# Fitting a nanobody to a heterokaryon incompatibility domain

This site poses a problem of mixed chemistry: histidine and phenylalanine rings on the target's strands lie beside loops bearing greasy, acidic and basic side chains. A binder must cover the nonpolar parts without leaving polar groups stranded. The target is a heterokaryon incompatibility domain-containing protein from the leotiomyceta fungi, and the binder is a nanobody, numbered sequentially rather than by an antibody scheme. All structures and outcomes here are computed predictions, not assay measurements.

Target: MSFKYDTLDPNQRQIRLLSIHRSIVGRGPIHCSLHTVSLDDSPEFEAISYVWGTEDATEHIFLDGNAFYVKPNVAKALYQLRRKSRRRIVWVDTICINQCDIDERNTQVPLMATIYTTAD

Starting nanobody: DVQLVESGGGLVQAGGSLGLSCAASGTISDVLTVGWYRQAPGKQREMVATSDRDGTPYYADSAKGRFTISRDNAKNTVYLQMNSLKPEDTAVYYCNYFIKESEFLRDEYWGQGTQVTVSS

Predicted starting complex, target first:
Amino acid sequence: MSFKYDTLDPNQRQIRLLSIHRSIVGRGPIHCSLHTVSLDDSPEFEAISYVWGTEDATEHIFLDGNAFYVKPNVAKALYQLRRKSRRRIVWVDTICINQCDIDERNTQVPLMATIYTTAD
Amino acid sequence: DVQLVESGGGLVQAGGSLGLSCAASGTISDVLTVGWYRQAPGKQREMVATSDRDGTPYYADSAKGRFTISRDNAKNTVYLQMNSLKPEDTAVYYCNYFIKESEFLRDEYWGQGTQVTVSS
């Protein structure tokens, strides 16, 4: 089974946060997981503001053990953020928003200013 | 707690083949990925092959076309078939499990390694 997004409840101001799991060896593929939270619960996270470019999504990471393809500069950013000792919780629009779901994008894109101002 | 034991290493002539296995025991939760890494003397440990949650394999460029990862989930065992071996493949080979322990907890586990030596 390939990766599938859970549904977000827009009435509860839900977003997804990405956990970048630690790697003691510091090499190999990126392991991440997605978690649904409400902005109303004052979640702690970093928001990643990055220009992702026009390259195709040819690099893969693992989201809960399933391959998820990202642009090379997204992969580079996740490698730079990954720690050896602890996980790191971030918001990244290309991963945290289901880009193939138009209804979700319509409710998530207007929240982006709030997400960036709420982030650590 | 998870214990990993590699076997199947040894001395082989260039052009030959070896099959590695890694048996996992202990409390084995939701296995997200399994993989093989190797470390040559004086070098950093590097990924050789990873099998994702659905069993889809991913290989380093140096292994593509020559190595095959497979897994037997019923026995909690992962395999690496190595064909057309080269002296450059000489290394200690480690198996790696990445496991979901709970909703927010992921852990990686490593075996103690098995030596593969490829003579010219």

Each design edits the current lead, initially this starting nanobody, and is compared with it.

## D52S and F104L

Problem: How do D52S in CDR2 and F104L in CDR3 alter predicted recognition of the target?

Solution: Predicted recognition is essentially unchanged. The smaller side chains still rest against target F62 and H35, respectively. Binder K100 replaces R106 as the salt-bridge partner of target D64, so gains and losses may cancel. Neither edit is kept.

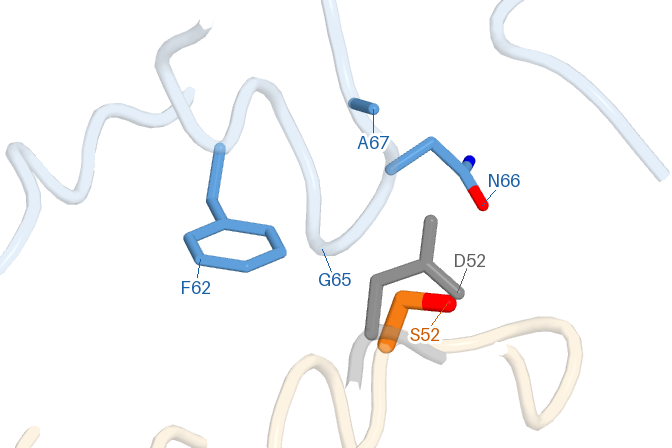
D52S beside target F62, G65, N66 and A67, with the old side chain gray, the new one orange and target residues blue. Only one of the repeated predictions is pictured each time, with dashes for its possible hydrogen bonds; the text counts only contacts that most of the models share.

## D54A and R106E

Problem: Briefly, what do D54A in CDR2 and R106E in CDR3 do to predicted binding?

Solution: They improve it, and this design becomes the current lead. Alanine gives up hydrogen bonds to target N66 and the backbone of M1 and S2. Glutamate replaces a salt bridge to target D64 with a nearby like charge. These apparent losses do not explain the gain, and neither edit can be credited alone.

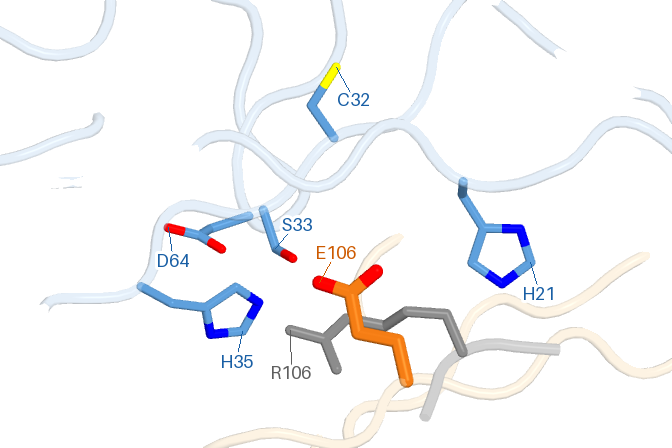
R106E near target H21, S33, H35 and D64.

## L32Y and E103T

Problem: Is modelled binding enhanced by L32Y in CDR1 with E103T in CDR3?

Solution: No, it is essentially unaltered. Tyrosine covers target D64 and G65 as leucine does, while threonine loses only a glancing contact with target H35. The larger ring seems to find nothing new, and the current lead stands.

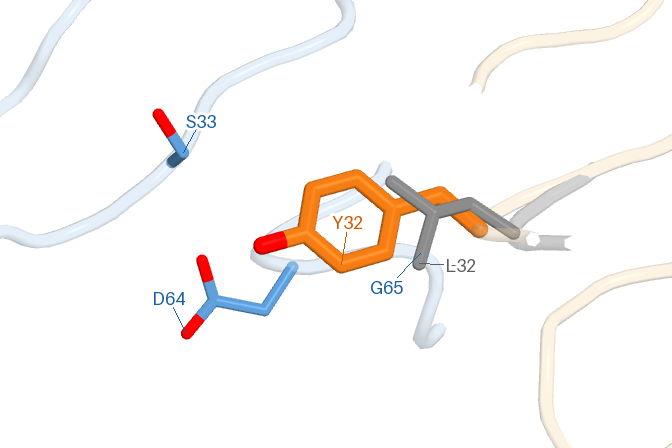
L32Y beside target S33, D64 and G65.

## T33I

Problem: Does T33I in CDR1 strengthen predicted binding?

Solution: No, predicted binding gets weaker, and threonine stays. Isoleucine touches the same target residues, H31, F62 and G65, but binder T50 loses contact with target F62. Exchanging a hydroxyl for a bulkier hydrocarbon group may disturb a snug fit.

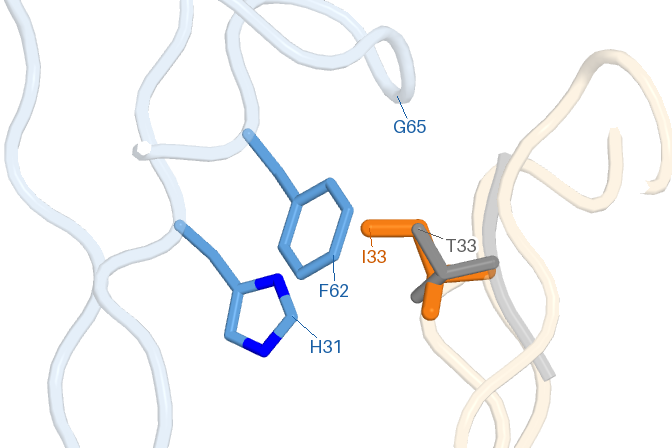
T33I among target H31, F62 and G65.

## T33A and E106R

Problem: How does T33A with the reversal E106R alter modelled recognition?

Solution: Modelled recognition worsens, so both are dropped. Arginine regains its salt bridge with target D64, but alanine only grazes target H31 and no longer reaches F62 or G65. Binder M47, T50 and F104 also lose contacts. Alanine may leave a gap, though arginine could share the blame.

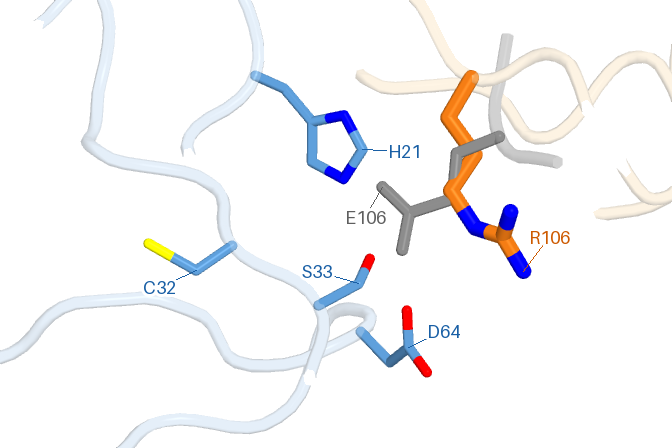
E106R near target H21, S33 and D64.

## P57G and F104Y

Problem: In brief, how do P57G in CDR2 and F104Y affect computed binding?

Solution: They improve it, and both enter the current lead. Y104 keeps the ring contact with target H35 and adds a hydrogen bond from its backbone to target R87. Position 57 has no lasting contact either way, but glycine may relax the loop. L104 makes that same backbone bond in a design with no predicted gain, so the bond alone is a doubtful explanation.

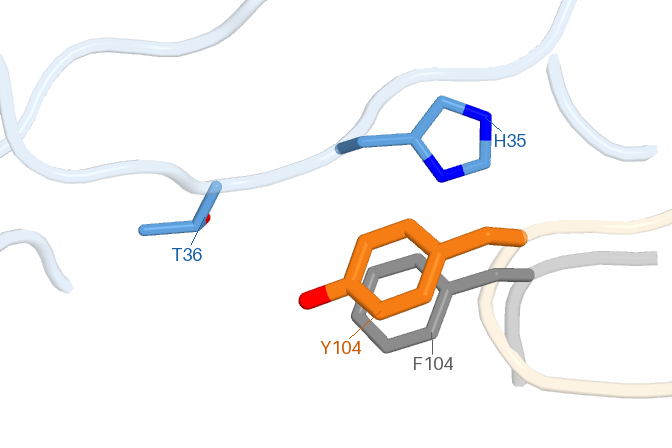
F104Y beside target H35 and T36.

## D52H and R53N

Problem: Is predicted binding enhanced by the CDR2 pair D52H and R53N?

Solution: No, it is greatly diminished, and the pair is discarded. In the current lead, D52 rests on target F62, while R53 hydrogen-bonds to the backbone of target D64 and G65. The variant cannot be placed reliably, so crowding by histidine and the shorter reach of asparagine are only guesses.

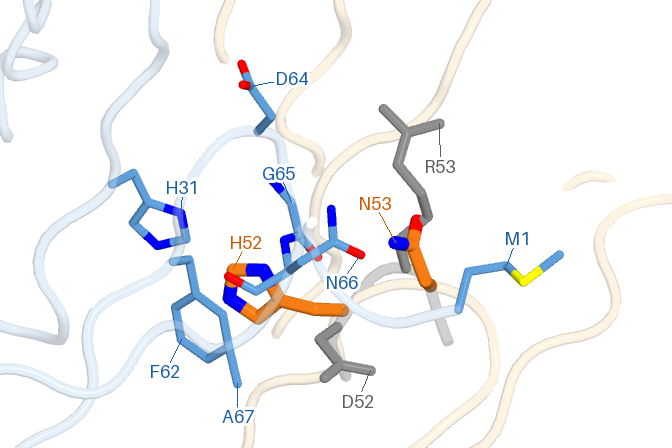
R53N and D52H, laid onto the earlier design's pose, near target F62, D64, G65 and N66.

## T33L and A54Y

Problem: Do T33L and A54Y strengthen modelled binding?

Solution: No, modelled binding weakens, and neither is kept. Y54 retains contact with target M1 and adds a hydrogen bond to target N66. However, T33 in the current lead hydrogen-bonds to target H31, which leucine cannot do despite touching the same neighbours. That loss may outweigh what tyrosine adds.

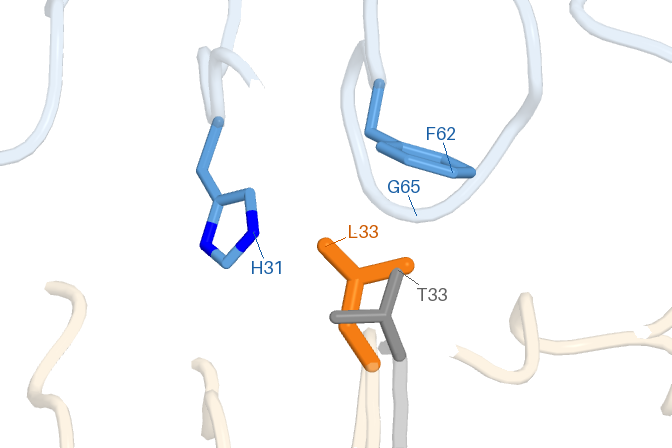
T33L among target H31, F62 and G65.

## R53Y and Y58K

Problem: How do the CDR2 edits R53Y and Y58K alter predicted recognition?

Solution: Predicted recognition worsens sharply, and the current lead stands. The edits remove both the arginine at the target's D64–N66 turn and the ring covering target H60, F62 and A67. No trustworthy binding arrangement emerges, and either loss could be responsible.

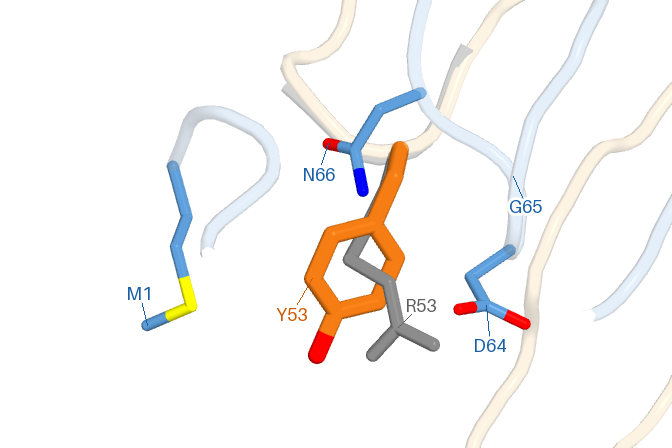
R53Y near target M1, D64, G65 and N66.

## T33I and F98W

Problem: Briefly, what does T33I with F98W in CDR3 do to computed binding?

Solution: It impairs it, so both are dropped. W98 keeps phenylalanine's contacts with target H21 and H31 and gains a hydrogen bond to H31, while I33 loses one to that same histidine. Since T33I is unfavorable alone, tryptophan's own effect remains unclear.

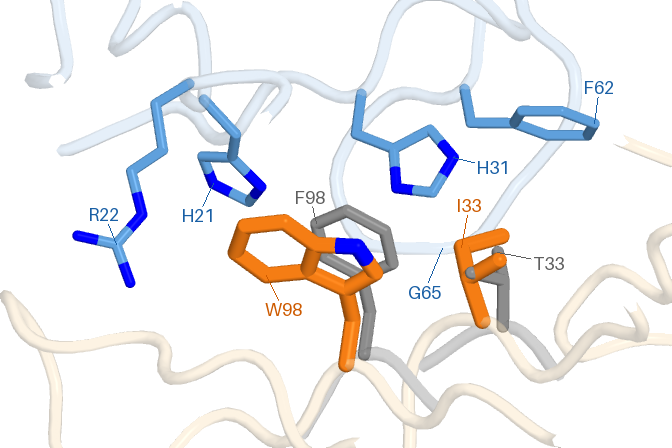
T33I and F98W near target H21, H31, F62 and G65.

## R53K

Problem: Is predicted binding enhanced by the R53K variant?

Solution: No, it is essentially unaltered, and arginine stays. Lysine preserves the backbone-to-backbone hydrogen bond with target G65 but loses the bond to target D64 and the contact with N66. Binder K100 gains a salt bridge with D64, which may compensate. Another long, positive side chain appears acceptable here.

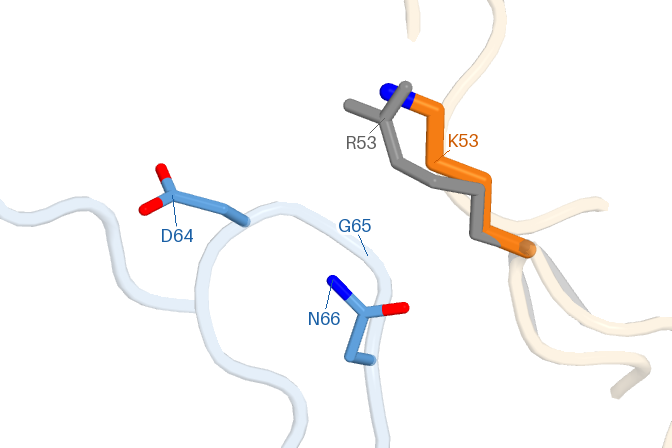
R53K beside target D64, G65 and N66.

## R53S and F98L

Problem: Do R53S and F98L strengthen computed binding?

Solution: No, computed binding gets much weaker, and neither is kept. Serine loses the bond to target D64 but adds hydrogen bonds to target G65 and N66, and leucine still touches target H21 and H31. The contacts hardly explain so large a drop; the missing positive charge or aromatic face may matter.

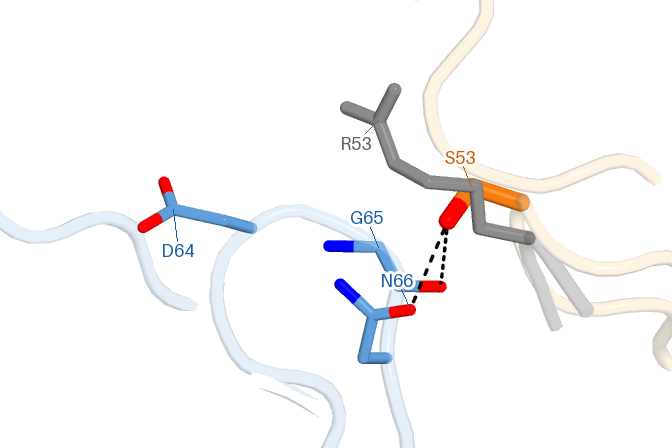
R53S beside target D64, G65 and N66.

## T33A and Y104F

Problem: How do T33A and Y104F alter modelled recognition?

Solution: Modelled recognition worsens greatly, so both are discarded. Each edit removes a hydroxyl, one from the threonine bonded to target H31 and one from the tyrosine against target H35. The variant has no dependable placement. T33A fits the pattern at that position, but its share cannot be separated.

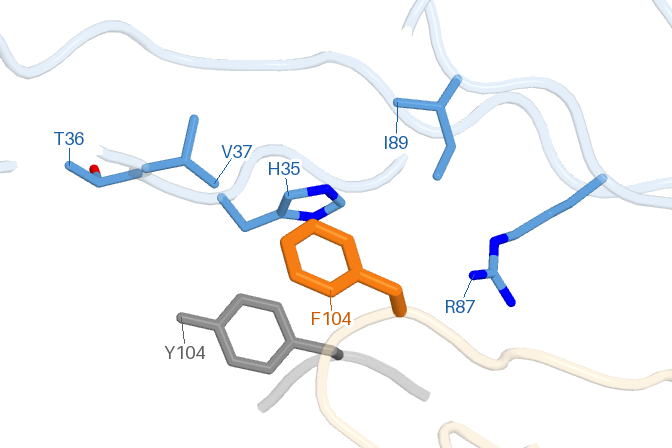
Y104F near target H35, V37, R87 and I89.

## E108W

Problem: In short, what does E108W in CDR3 do to predicted binding?

Solution: It improves it, and this design becomes the current lead. Glutamate merely brushes target R22 and I24, whereas tryptophan lies against target I24 and H31. Binder Y37 also reaches I24, and binder E103 hydrogen-bonds to target H35, though framework Q44 and W110 lose contacts. The broad indole probably helps by burying nonpolar surface.

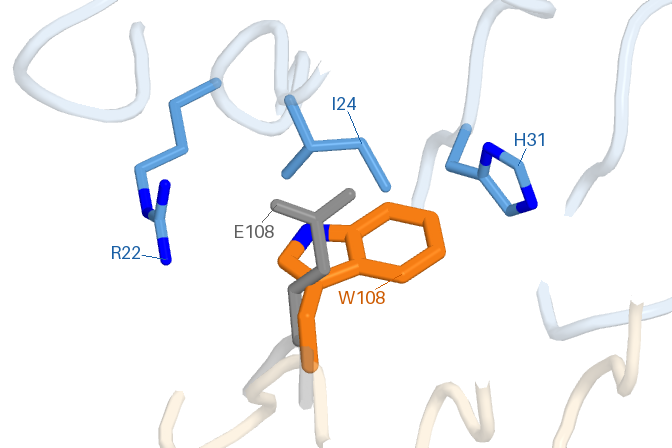
E108W beside target R22, I24 and H31.

## R53G and D107G

Problem: Is modelled binding enhanced by R53G with D107G in CDR3?

Solution: No, it is greatly diminished, and the current lead stands. G53 keeps only the backbone bond to target G65, and G107 loses the salt bridge with target R22. Binder T33, Y37 and E103 lose interactions too, suggesting that the glycines loosen the wider interface.

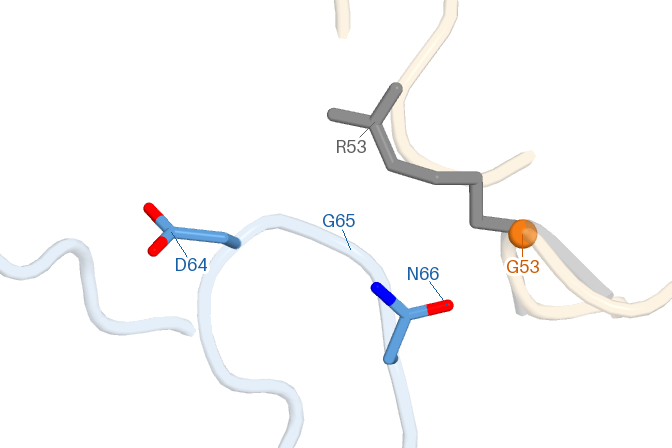
R53G beside target D64, G65 and N66.

## Y58F and N96K

Problem: Does Y58F with N96K in CDR3 strengthen predicted binding?

Solution: No, predicted binding gets far weaker, and both are dropped. Phenylalanine preserves the contacts with target H60, F62 and A67. Lysine loses asparagine's faint touch on target I24, while framework Y37 and R45 lose contact with target I24 and V25, respectively. A charge beside this greasy patch may be disruptive, but the missing tyrosine hydroxyl could also count.

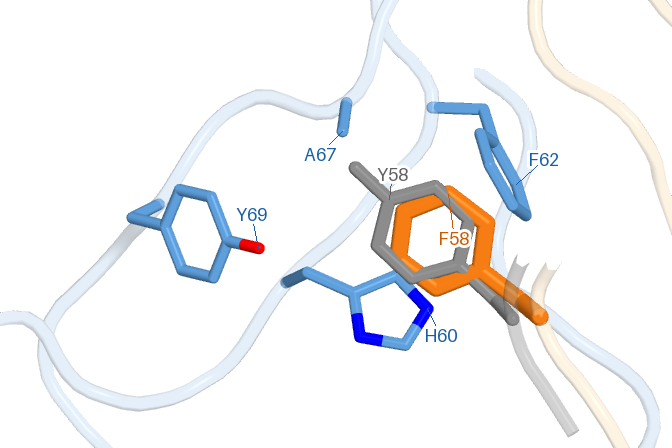
Y58F near target H60, F62, A67 and Y69.

## D107E

Problem: How does D107E alter computed recognition?

Solution: Computed recognition is about the same, and aspartate stays. The longer glutamate loses the salt bridge with target R22 and finds no stable partner. That bridge apparently contributes little, as is common for charge pairs exposed to water.

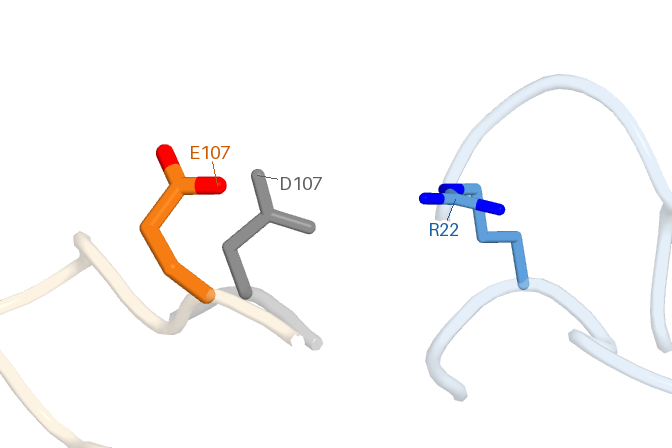
D107E near target R22.

## W108D

Problem: Briefly, what does W108D do to predicted binding?

Solution: It impairs it severely, so tryptophan stays. Aspartate gains a hydrogen bond to target H21 and a salt bridge with R22, but leaves target I24 and H31. Binder Y37 loses target I24 and V25, and binder T33 loses its bond to H31. The new polar contacts seem a poor substitute for nonpolar coverage.

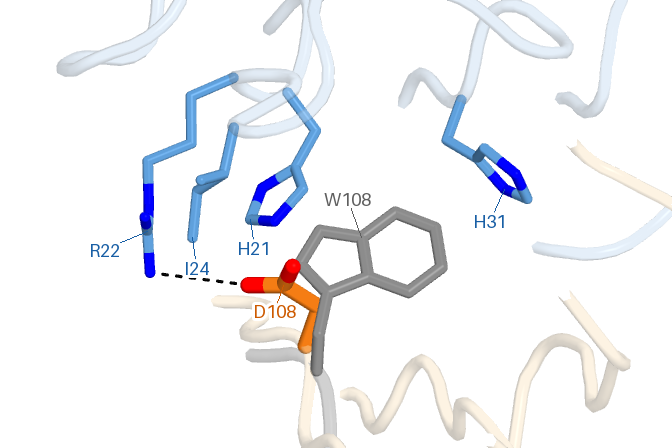
W108D near target H21, R22, I24 and H31.

## What this target wants from a binder

The best design carries D54A, P57G, F104Y, R106E and E108W. It is predicted to bind far better than the starting nanobody, with a confidently modelled interface.

Final nanobody: DVQLVESGGGLVQAGGSLGLSCAASGTISDVLTVGWYRQAPGKQREMVATSDRAGTGYYADSAKGRFTISRDNAKNTVYLQMNSLKPEDTAVYYCNYFIKESEYLEDWYWGQGTQVTVSS

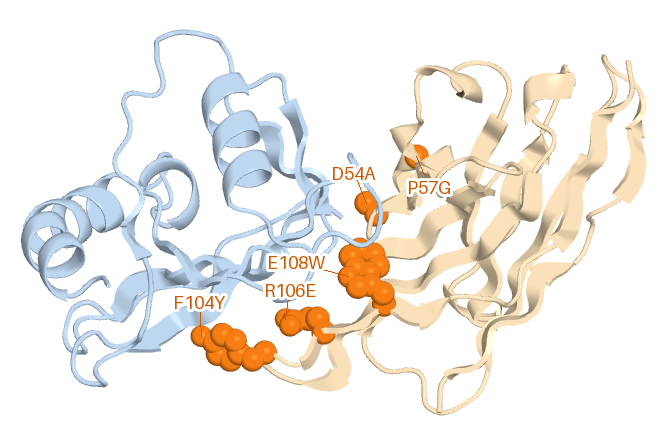
The whole final complex, with the target pale blue, the binder pale orange and side chains that differ from the start as orange spheres.

Most clearly, the predictions favor a large aromatic side chain at binder position 108, covering target I24 and H31, with framework Y37, R45 and W110 around target I24 and V25. They favor small, polar threonine at binder position 33, between target H31, F62 and G65. At binder position 53, they favor a long, positive side chain, arginine or lysine, although every uncharged replacement comes with another edit.

The preferred design also sets binder Y58 on target H60 and F62, F98 on target H21 and H31, and Y104 on target H35 and R87. Binder E106 ends up against target H21 and hydrogen-bonded to target S33. None of these positions is tested alone, so their requirements are less certain.

The predictions argue against an acid at position 108, against enlarging or shrinking T33 into a hydrocarbon side chain and, more tentatively, against lysine at position 96. They give little reason to chase salt bridges with target R22 or D64 at the expense of a close fit over the target's rings and greasy loop.